# Designing a minibinder for a LAGLIDADG homing endonuclease domain

The target is a homing endonuclease LAGLIDADG domain-containing protein from Actinomycetota, possibly a single domain of it.

Target sequence: MPLEVRLSEPPLLDELIGTLLQHGCVAHRSGASSCHVVHVHAAHAEEAEIELGLFMRAWLLAYPGVSAVVKG

Starting minibinder: SEVIREIRKEILRELSEIEKLYRFIRGRLSEEGRKIWSEDKNYLRDKFDRYLRKGGSEESLRSFLSFLRSIRKFLKEKYAEYFEEYFEQ

The predicted pose of the binder on its target:
């Protein structure tokens, strides 16, 4: 079940997609600031959303002022 | 089995490394950031505890280990500048 990630800074989206692909996800751009993500290693849809949120929080620590929304 | 025992040991090692990385950066986190870090750490630990109680399969444990390795590597790569600032002044 794909999830959606939307970034507050559209130019960072390509970097995010590349990072997700390197870390066990399949990610495809779905808009100027959004992509669809499948967490390949998650056992359940609920865990996929939680774990992608955790991943995004870790990734965003390097980008002060940038936020993301993770949606099922 | 010995394979599952070894995978569990590697998971514990990765959880320990993730906690160490957050400890190095804790002083740079806001109050909200420290709360979020605590919640994320607790989630990871709770998921491991669930596998121990319910008998996680080799595939599930390997998937969890791979996820943890990604998080640890990502945190280390993204915070390399903070480590250098702290330890090379």
């Amino acid at each position: 079940m794909p999830l959606e990630v939307r970034l507050s800074e559209p130019p960072l989206l390509d970097e995010l997609i590349g990072t997700l692909l390197q870390h066990g996800c399949v990610a495809h751009r779905s808009g100027a600031s959004s992509c669809h993500v499948v967490h390949v290693h998650a056992a359940h849809a609920e865990e996929a959303e939680i774990e992608l949120g955790l991943f995004m929080r870790a990734w965003l620590l390097a980008y002060p002022g940038v936020s993301a929304v993770v949606k099922g | 089995s010995e394979v599952i025992r070894e995978i569990r040991k590697e998971i514990l090692r990765e959880l320990s490394e993730i906690e160490k990385l957050y400890r190095f950066i804790r002083g740079r986190l806001s109050e909200e950031g420290r709360k979020i870090w605590s919640e994320d750490k607790n989630y990871l630990r709770d998921k491991f505890d669930r596998y121990l109680r319910k008998g996680g399969s080799e595939e599930s444990l390997r998937s969890f280990l791979s996820f943890l390795r990604s998080i640890r590597k990502f945190l280390k790569e993204k915070y390399a500048e903070y480590f250098e600032e702290y330890f090379e002044q």

Every structure and outcome here is a computer model's prediction, not a laboratory measurement.

## The binder's third helix

What does S63Q+F74H do to the starting design? Binder S63 rests against target H41, and binder F74 against target T19, A58 and W59.

The variant is expected to be a weaker binder, and the model cannot place it reliably. A polar histidine may suit the largely nonpolar patch poorly, or glutamine may crowd H41, but the trial cannot separate the two. The starting design remains the incumbent, the best so far.

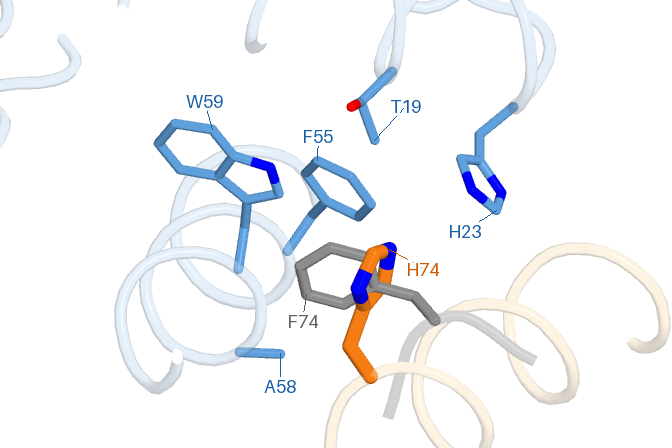
F74H near target T19, H23, F55, A58 and W59, with the old side chain gray, the new one orange and target residues blue. Throughout, dashed lines are the polar contacts of just the one model drawn; the discussion ignores those that don't recur across predictions.

How does S70L fare, given that the binder's serine touches target H23?

Predicted binding is about the same, so the incumbent stays. Leucine keeps H23 and reaches target F55, while binder F74 loses target T19. The gain and loss may offset each other.

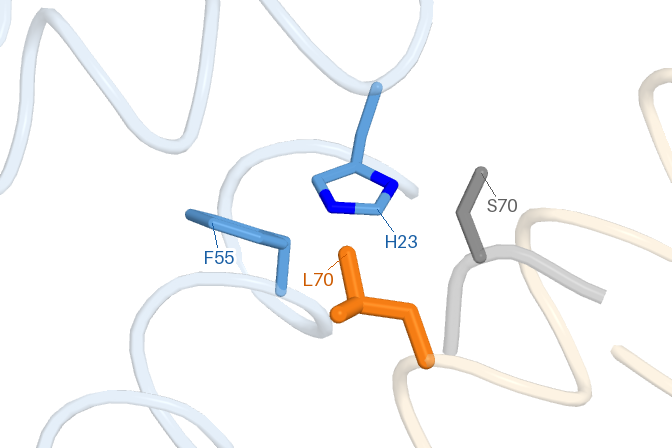
S70L beside target H23 and F55.

What about S63G alone, which removes the binder side chain lying against target H41?

This design is expected to be a stronger binder and becomes the incumbent. Glycine only grazes H41, while binder W37, on the second helix, picks up target R57. Less bulk here may let the helices settle more closely against the target.

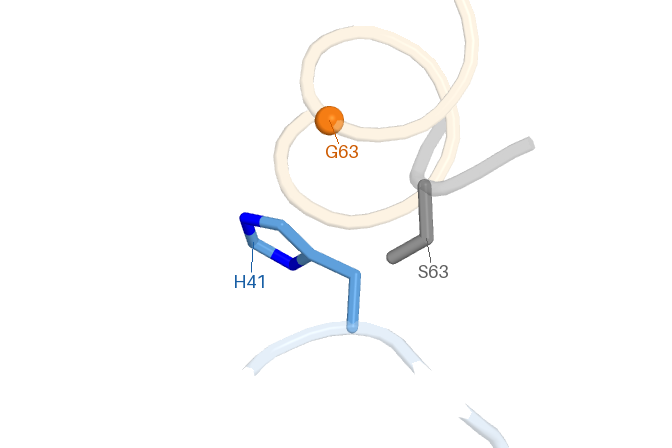
S63G beside target H41.

Does E59D matter, at a binder position with no consistent contact with the target?

The model expects no real change, and the edit is dropped. Aspartate also stays clear of the target, so shortening the side chain while keeping its charge probably alters little.

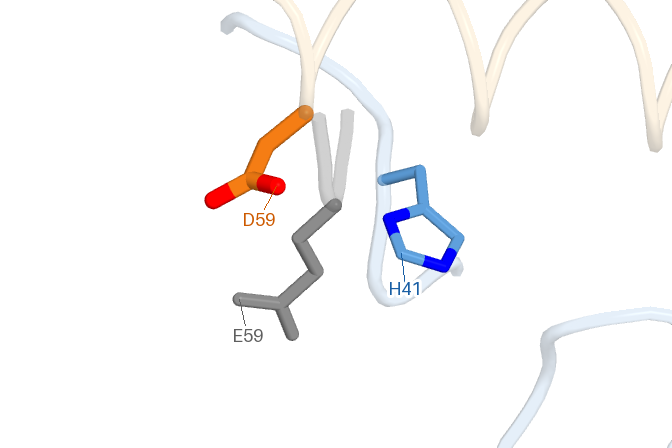
E59D with target H41.

What happens with F67P, where the binder's aromatic ring lies against target E51 and L54?

A much weaker binder is expected, and no dependable arrangement of the complex emerges. Proline removes the ring and lacks the backbone NH needed for a helical hydrogen bond, so both packing and helix shape may suffer.

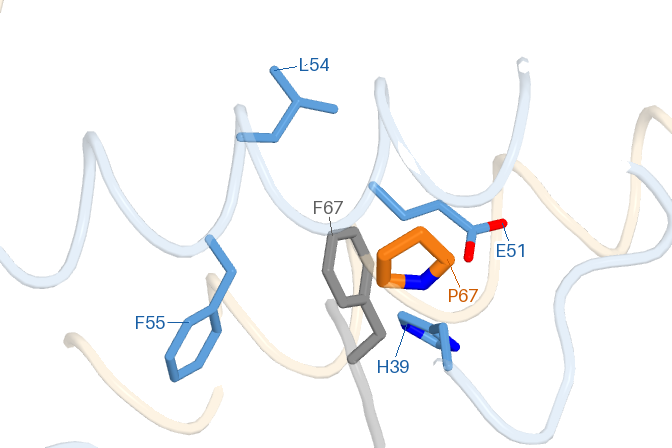
F67P near target H39, E51, L54 and F55.

And F67D+L75P? This replaces the same ring along with binder L75, which touches target L61.

The pair is also expected to be a much weaker binder, with its position on the target uncertain. Aspartate would bring negative charge near target E51, and proline could distort the helix. Either might be enough.

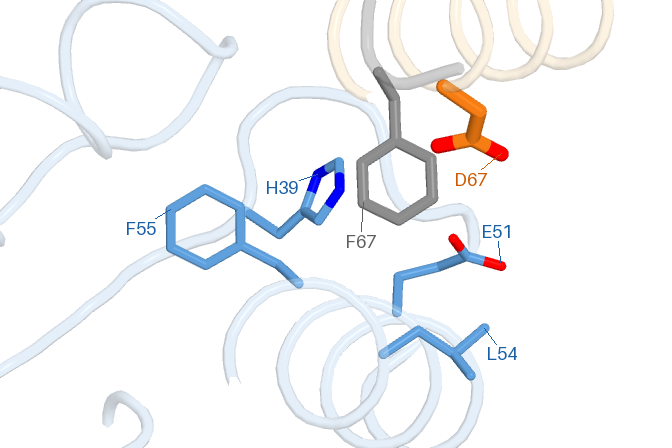
F67D near target H39, E51, L54 and F55.

How does I71T+K78V compare? Binder I71 sits against target L54, F55 and A58, while binder K78 leans on target L61.

The prediction is a much weaker binder. Valine still meets L61, but threonine only brushes L54 and F55. Binder F67 also loses L54, and binder F74 loses F55. A smaller, more polar residue at 71 plausibly loosens this hydrophobic cluster, though neither edit is tested alone.

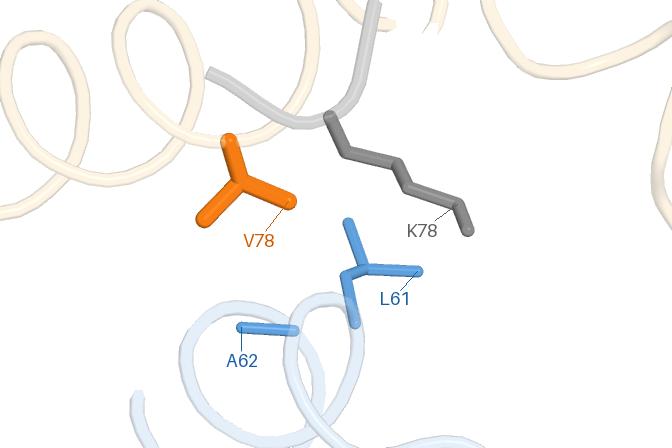
K78V beside target L61 and A62.

## The second helix near target R57

What follows from W37S, when the binder's tryptophan spans target R57, A58 and L61?

The result is expected to be a much weaker binder, one the model cannot dock with confidence. Serine is probably too small and polar to replace the broad ring covering this stretch of target helix.

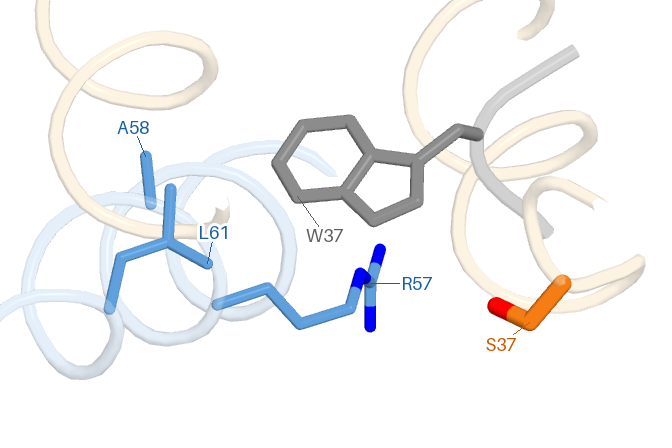
W37S overlaid on the incumbent's pose, with target R57, A58 and L61.

What does W37S+E59R do? It replaces that same tryptophan and reverses the charge of binder E59, which has no lasting target contact.

Again a much weaker binder is expected, with no reliable placement. W37S alone already does this, so arginine offers no evident rescue, and its own effect is unknown.

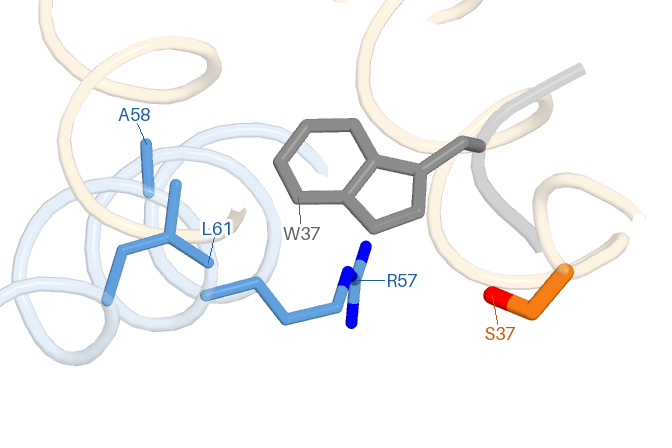
W37S overlaid on the incumbent's pose, near target R57, A58 and L61.

How about I36G, next door, where the binder's isoleucine presses against target R57?

The model expects a stronger binder, and I36G joins S63G in the incumbent. Glycine hardly meets R57, but binder D40 now lies against that arginine, while binder W37 loses target L61. Removing the branched side chain may give R57 room to settle against the aspartate, an oppositely charged partner.

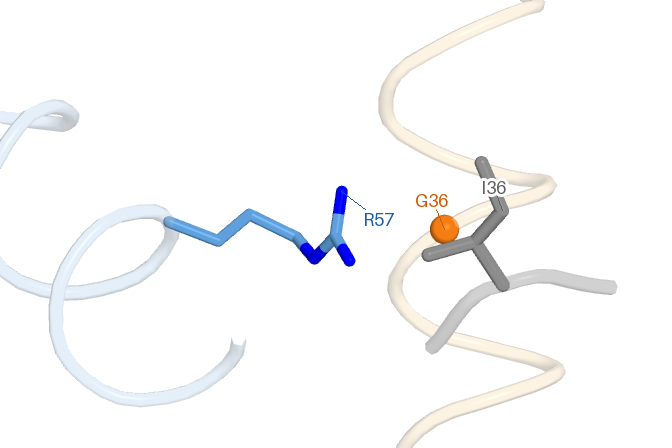
I36G beside target R57.

## Around target L61 and H41

What comes of I25Y+G63L? Binder I25, on the first helix, touches target L61, and binder G63 just skims target H41.

This variant is expected to be a much weaker binder. Tyrosine keeps L61, and leucine makes scarcely any contact with H41. Binder L75 gains target A58, but binder I71 loses it, and binder K78 loses both its packing against L61 and a hydrogen bond to that residue's backbone. Added bulk at either site may shift the third helix.

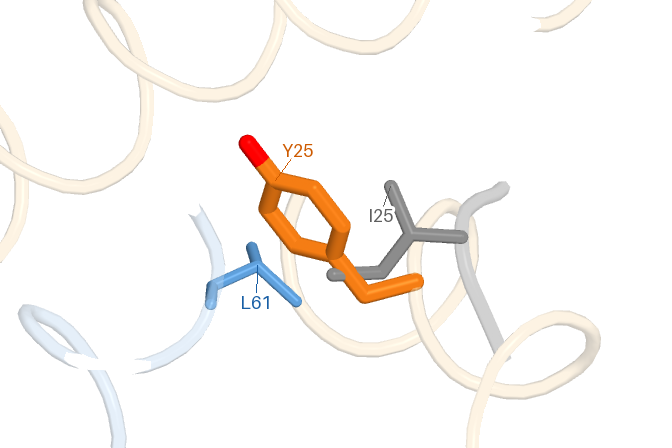
I25Y beside target L61.

Where does F74L+K78A lead? In the incumbent, binder F74 touches target T19, H23, F55, A58 and W59, while binder K78 lies against target L61 and hydrogen-bonds to its backbone.

The pair is expected to be a much stronger binder, and both edits are carried forward. Leucine retains F55, A58 and W59, alanine nestles against L61 and A62, and binder W37 gains target L54. Smaller nonpolar side chains may allow a snugger fit despite the lost contacts, and both favor helix formation. Neither edit can take the credit alone.

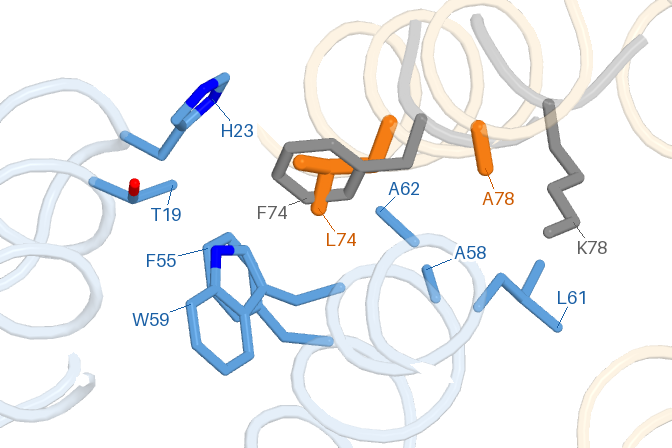
F74L+K78A with target T19, H23, F55, A58, W59, L61 and A62.

## Around target E47, E51 and L54

How does F67M fare, putting a flexible nonpolar chain where the binder's ring meets target E51 and L54?

A much weaker binder is expected. Methionine keeps E51 but misses L54, and binder W37 loses L54 too. Together with the proline and aspartate trials, this suggests that the ring's shape matters as well as its hydrophobicity.

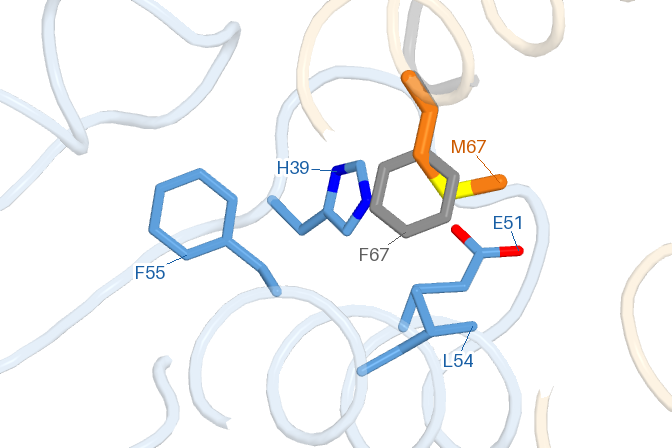
F67M near target H39, E51, L54 and F55.

What about K47S, where the binder's lysine forms salt bridges with target E47 and E51?

It is expected to be a much weaker binder. Serine makes no sustained contact, binder Y43 loses its hydrogen bond and packing with E51, and binder W37 loses target L54. Binder Y51 gains a hydrogen bond to target E51, and binder K54 reaches target H44, evidently without compensating. The acidic pair seems to need a long, positively charged partner.

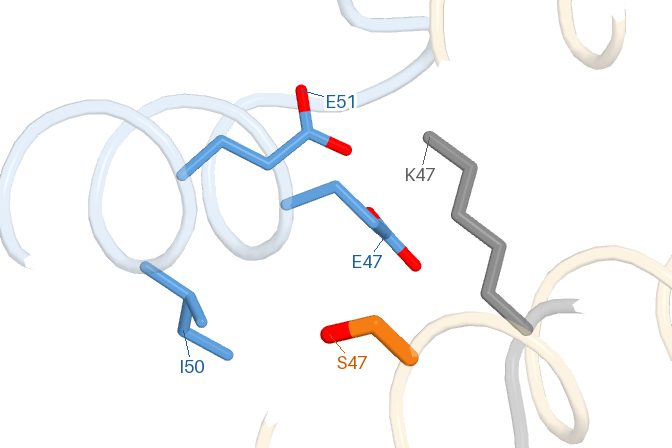
K47S near target E47, I50 and E51.

## The periphery and target H23

Does E17A make a difference, given that this glutamate on the binder's first helix does not regularly touch the target?

Predicted binding holds about level, and the edit is not kept. Alanine makes no regular contact either. Binder W37 loses target L54, R57 and A58, a shift that local contacts do not explain and a reason to read individual modelled contacts cautiously.

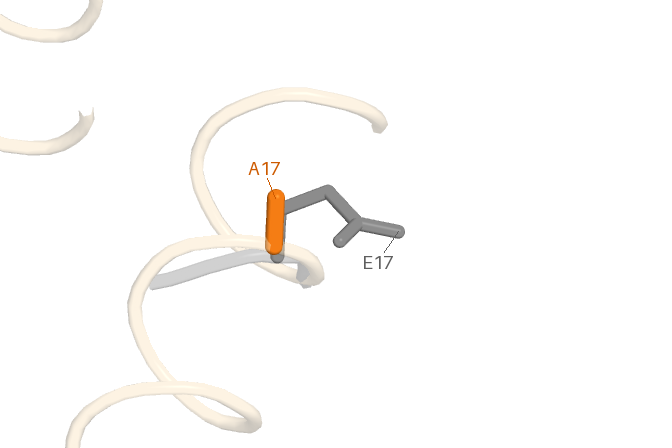
E17A, with no target residue close enough to draw.

What of R69Q, at another binder position without a persistent target partner?

The variant is expected to bind about as well as the incumbent, which stays. Glutamine likewise finds no partner, so this positive charge seems to matter little.

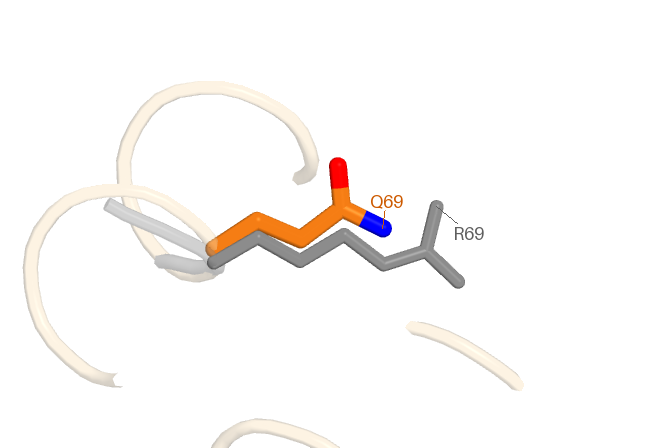
R69Q, with no target residue near enough to show.

How does S70Q turn out, when the binder's serine both touches and hydrogen-bonds to target H23?

The model expects a weaker binder, so the edit is discarded. Glutamine preserves both interactions, and the contacts do not explain the decline. Size alone is an unlikely cause, since leucine was tolerated in the starting design.

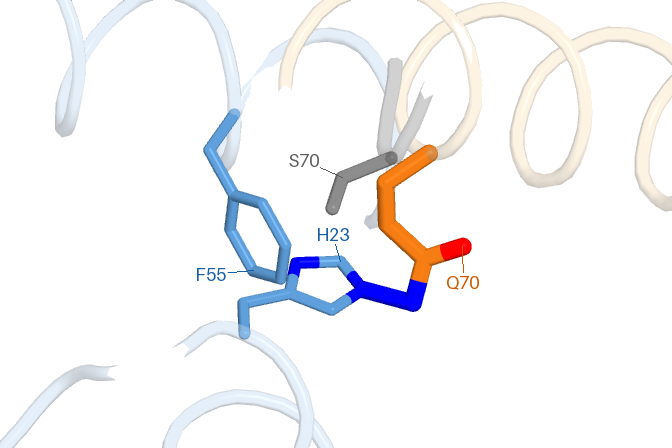
S70Q beside target H23 and F55.

## What this target wants

The best design carries I36G+S63G+F74L+K78A. It has a confidently modelled interface and is expected to be a much stronger binder than the starting design.

Final minibinder: SEVIREIRKEILRELSEIEKLYRFIRGRLSEEGRKGWSEDKNYLRDKFDRYLRKGGSEESLRGFLSFLRSIRKLLKEAYAEYFEEYFEQ

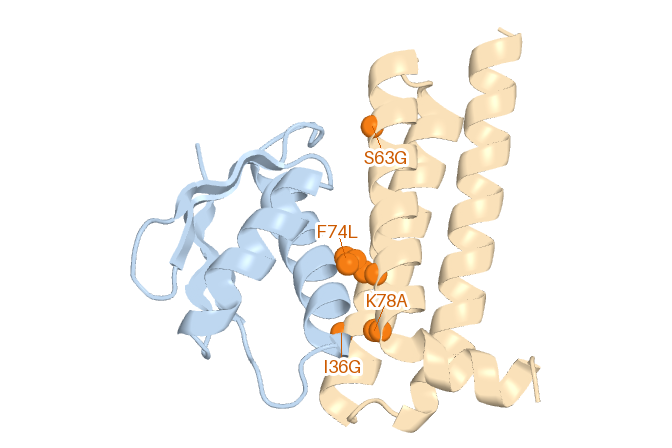
The final complex, with the target pale blue, the binder pale orange and side chains that differ from the start as orange spheres.

The predictions favor a hydrophobic center, supplied by the binder's second and third helices, over target L54, F55, A58, W59 and L61. They favor the aromatic rings of binder W37 and F67, the aliphatic I71, and the compact pair L74 and A78, whose benefit is seen only jointly. Binder L44 and Y79 also touch this surface but are untested.

Around that center, they favor complementary charge, most clearly binder K47 between target E47 and E51. Binder R50 pairs with target E47, D40 with target R57, and Y43 hydrogen-bonds to target E51, although none of these is edited. Glycine is favored at binder positions 36 and 63, and serine suffices at 70, while the edits at 17, 59 and 69 change little on their own.

The predictions argue against losing the rings at 37 and 67 or the positive charge at 47, and against glutamine at 70 or proline in the third helix. Less certainly, because the evidence comes from paired edits, they discourage bulk at 25 or 63 and polar residues at 71 or 74.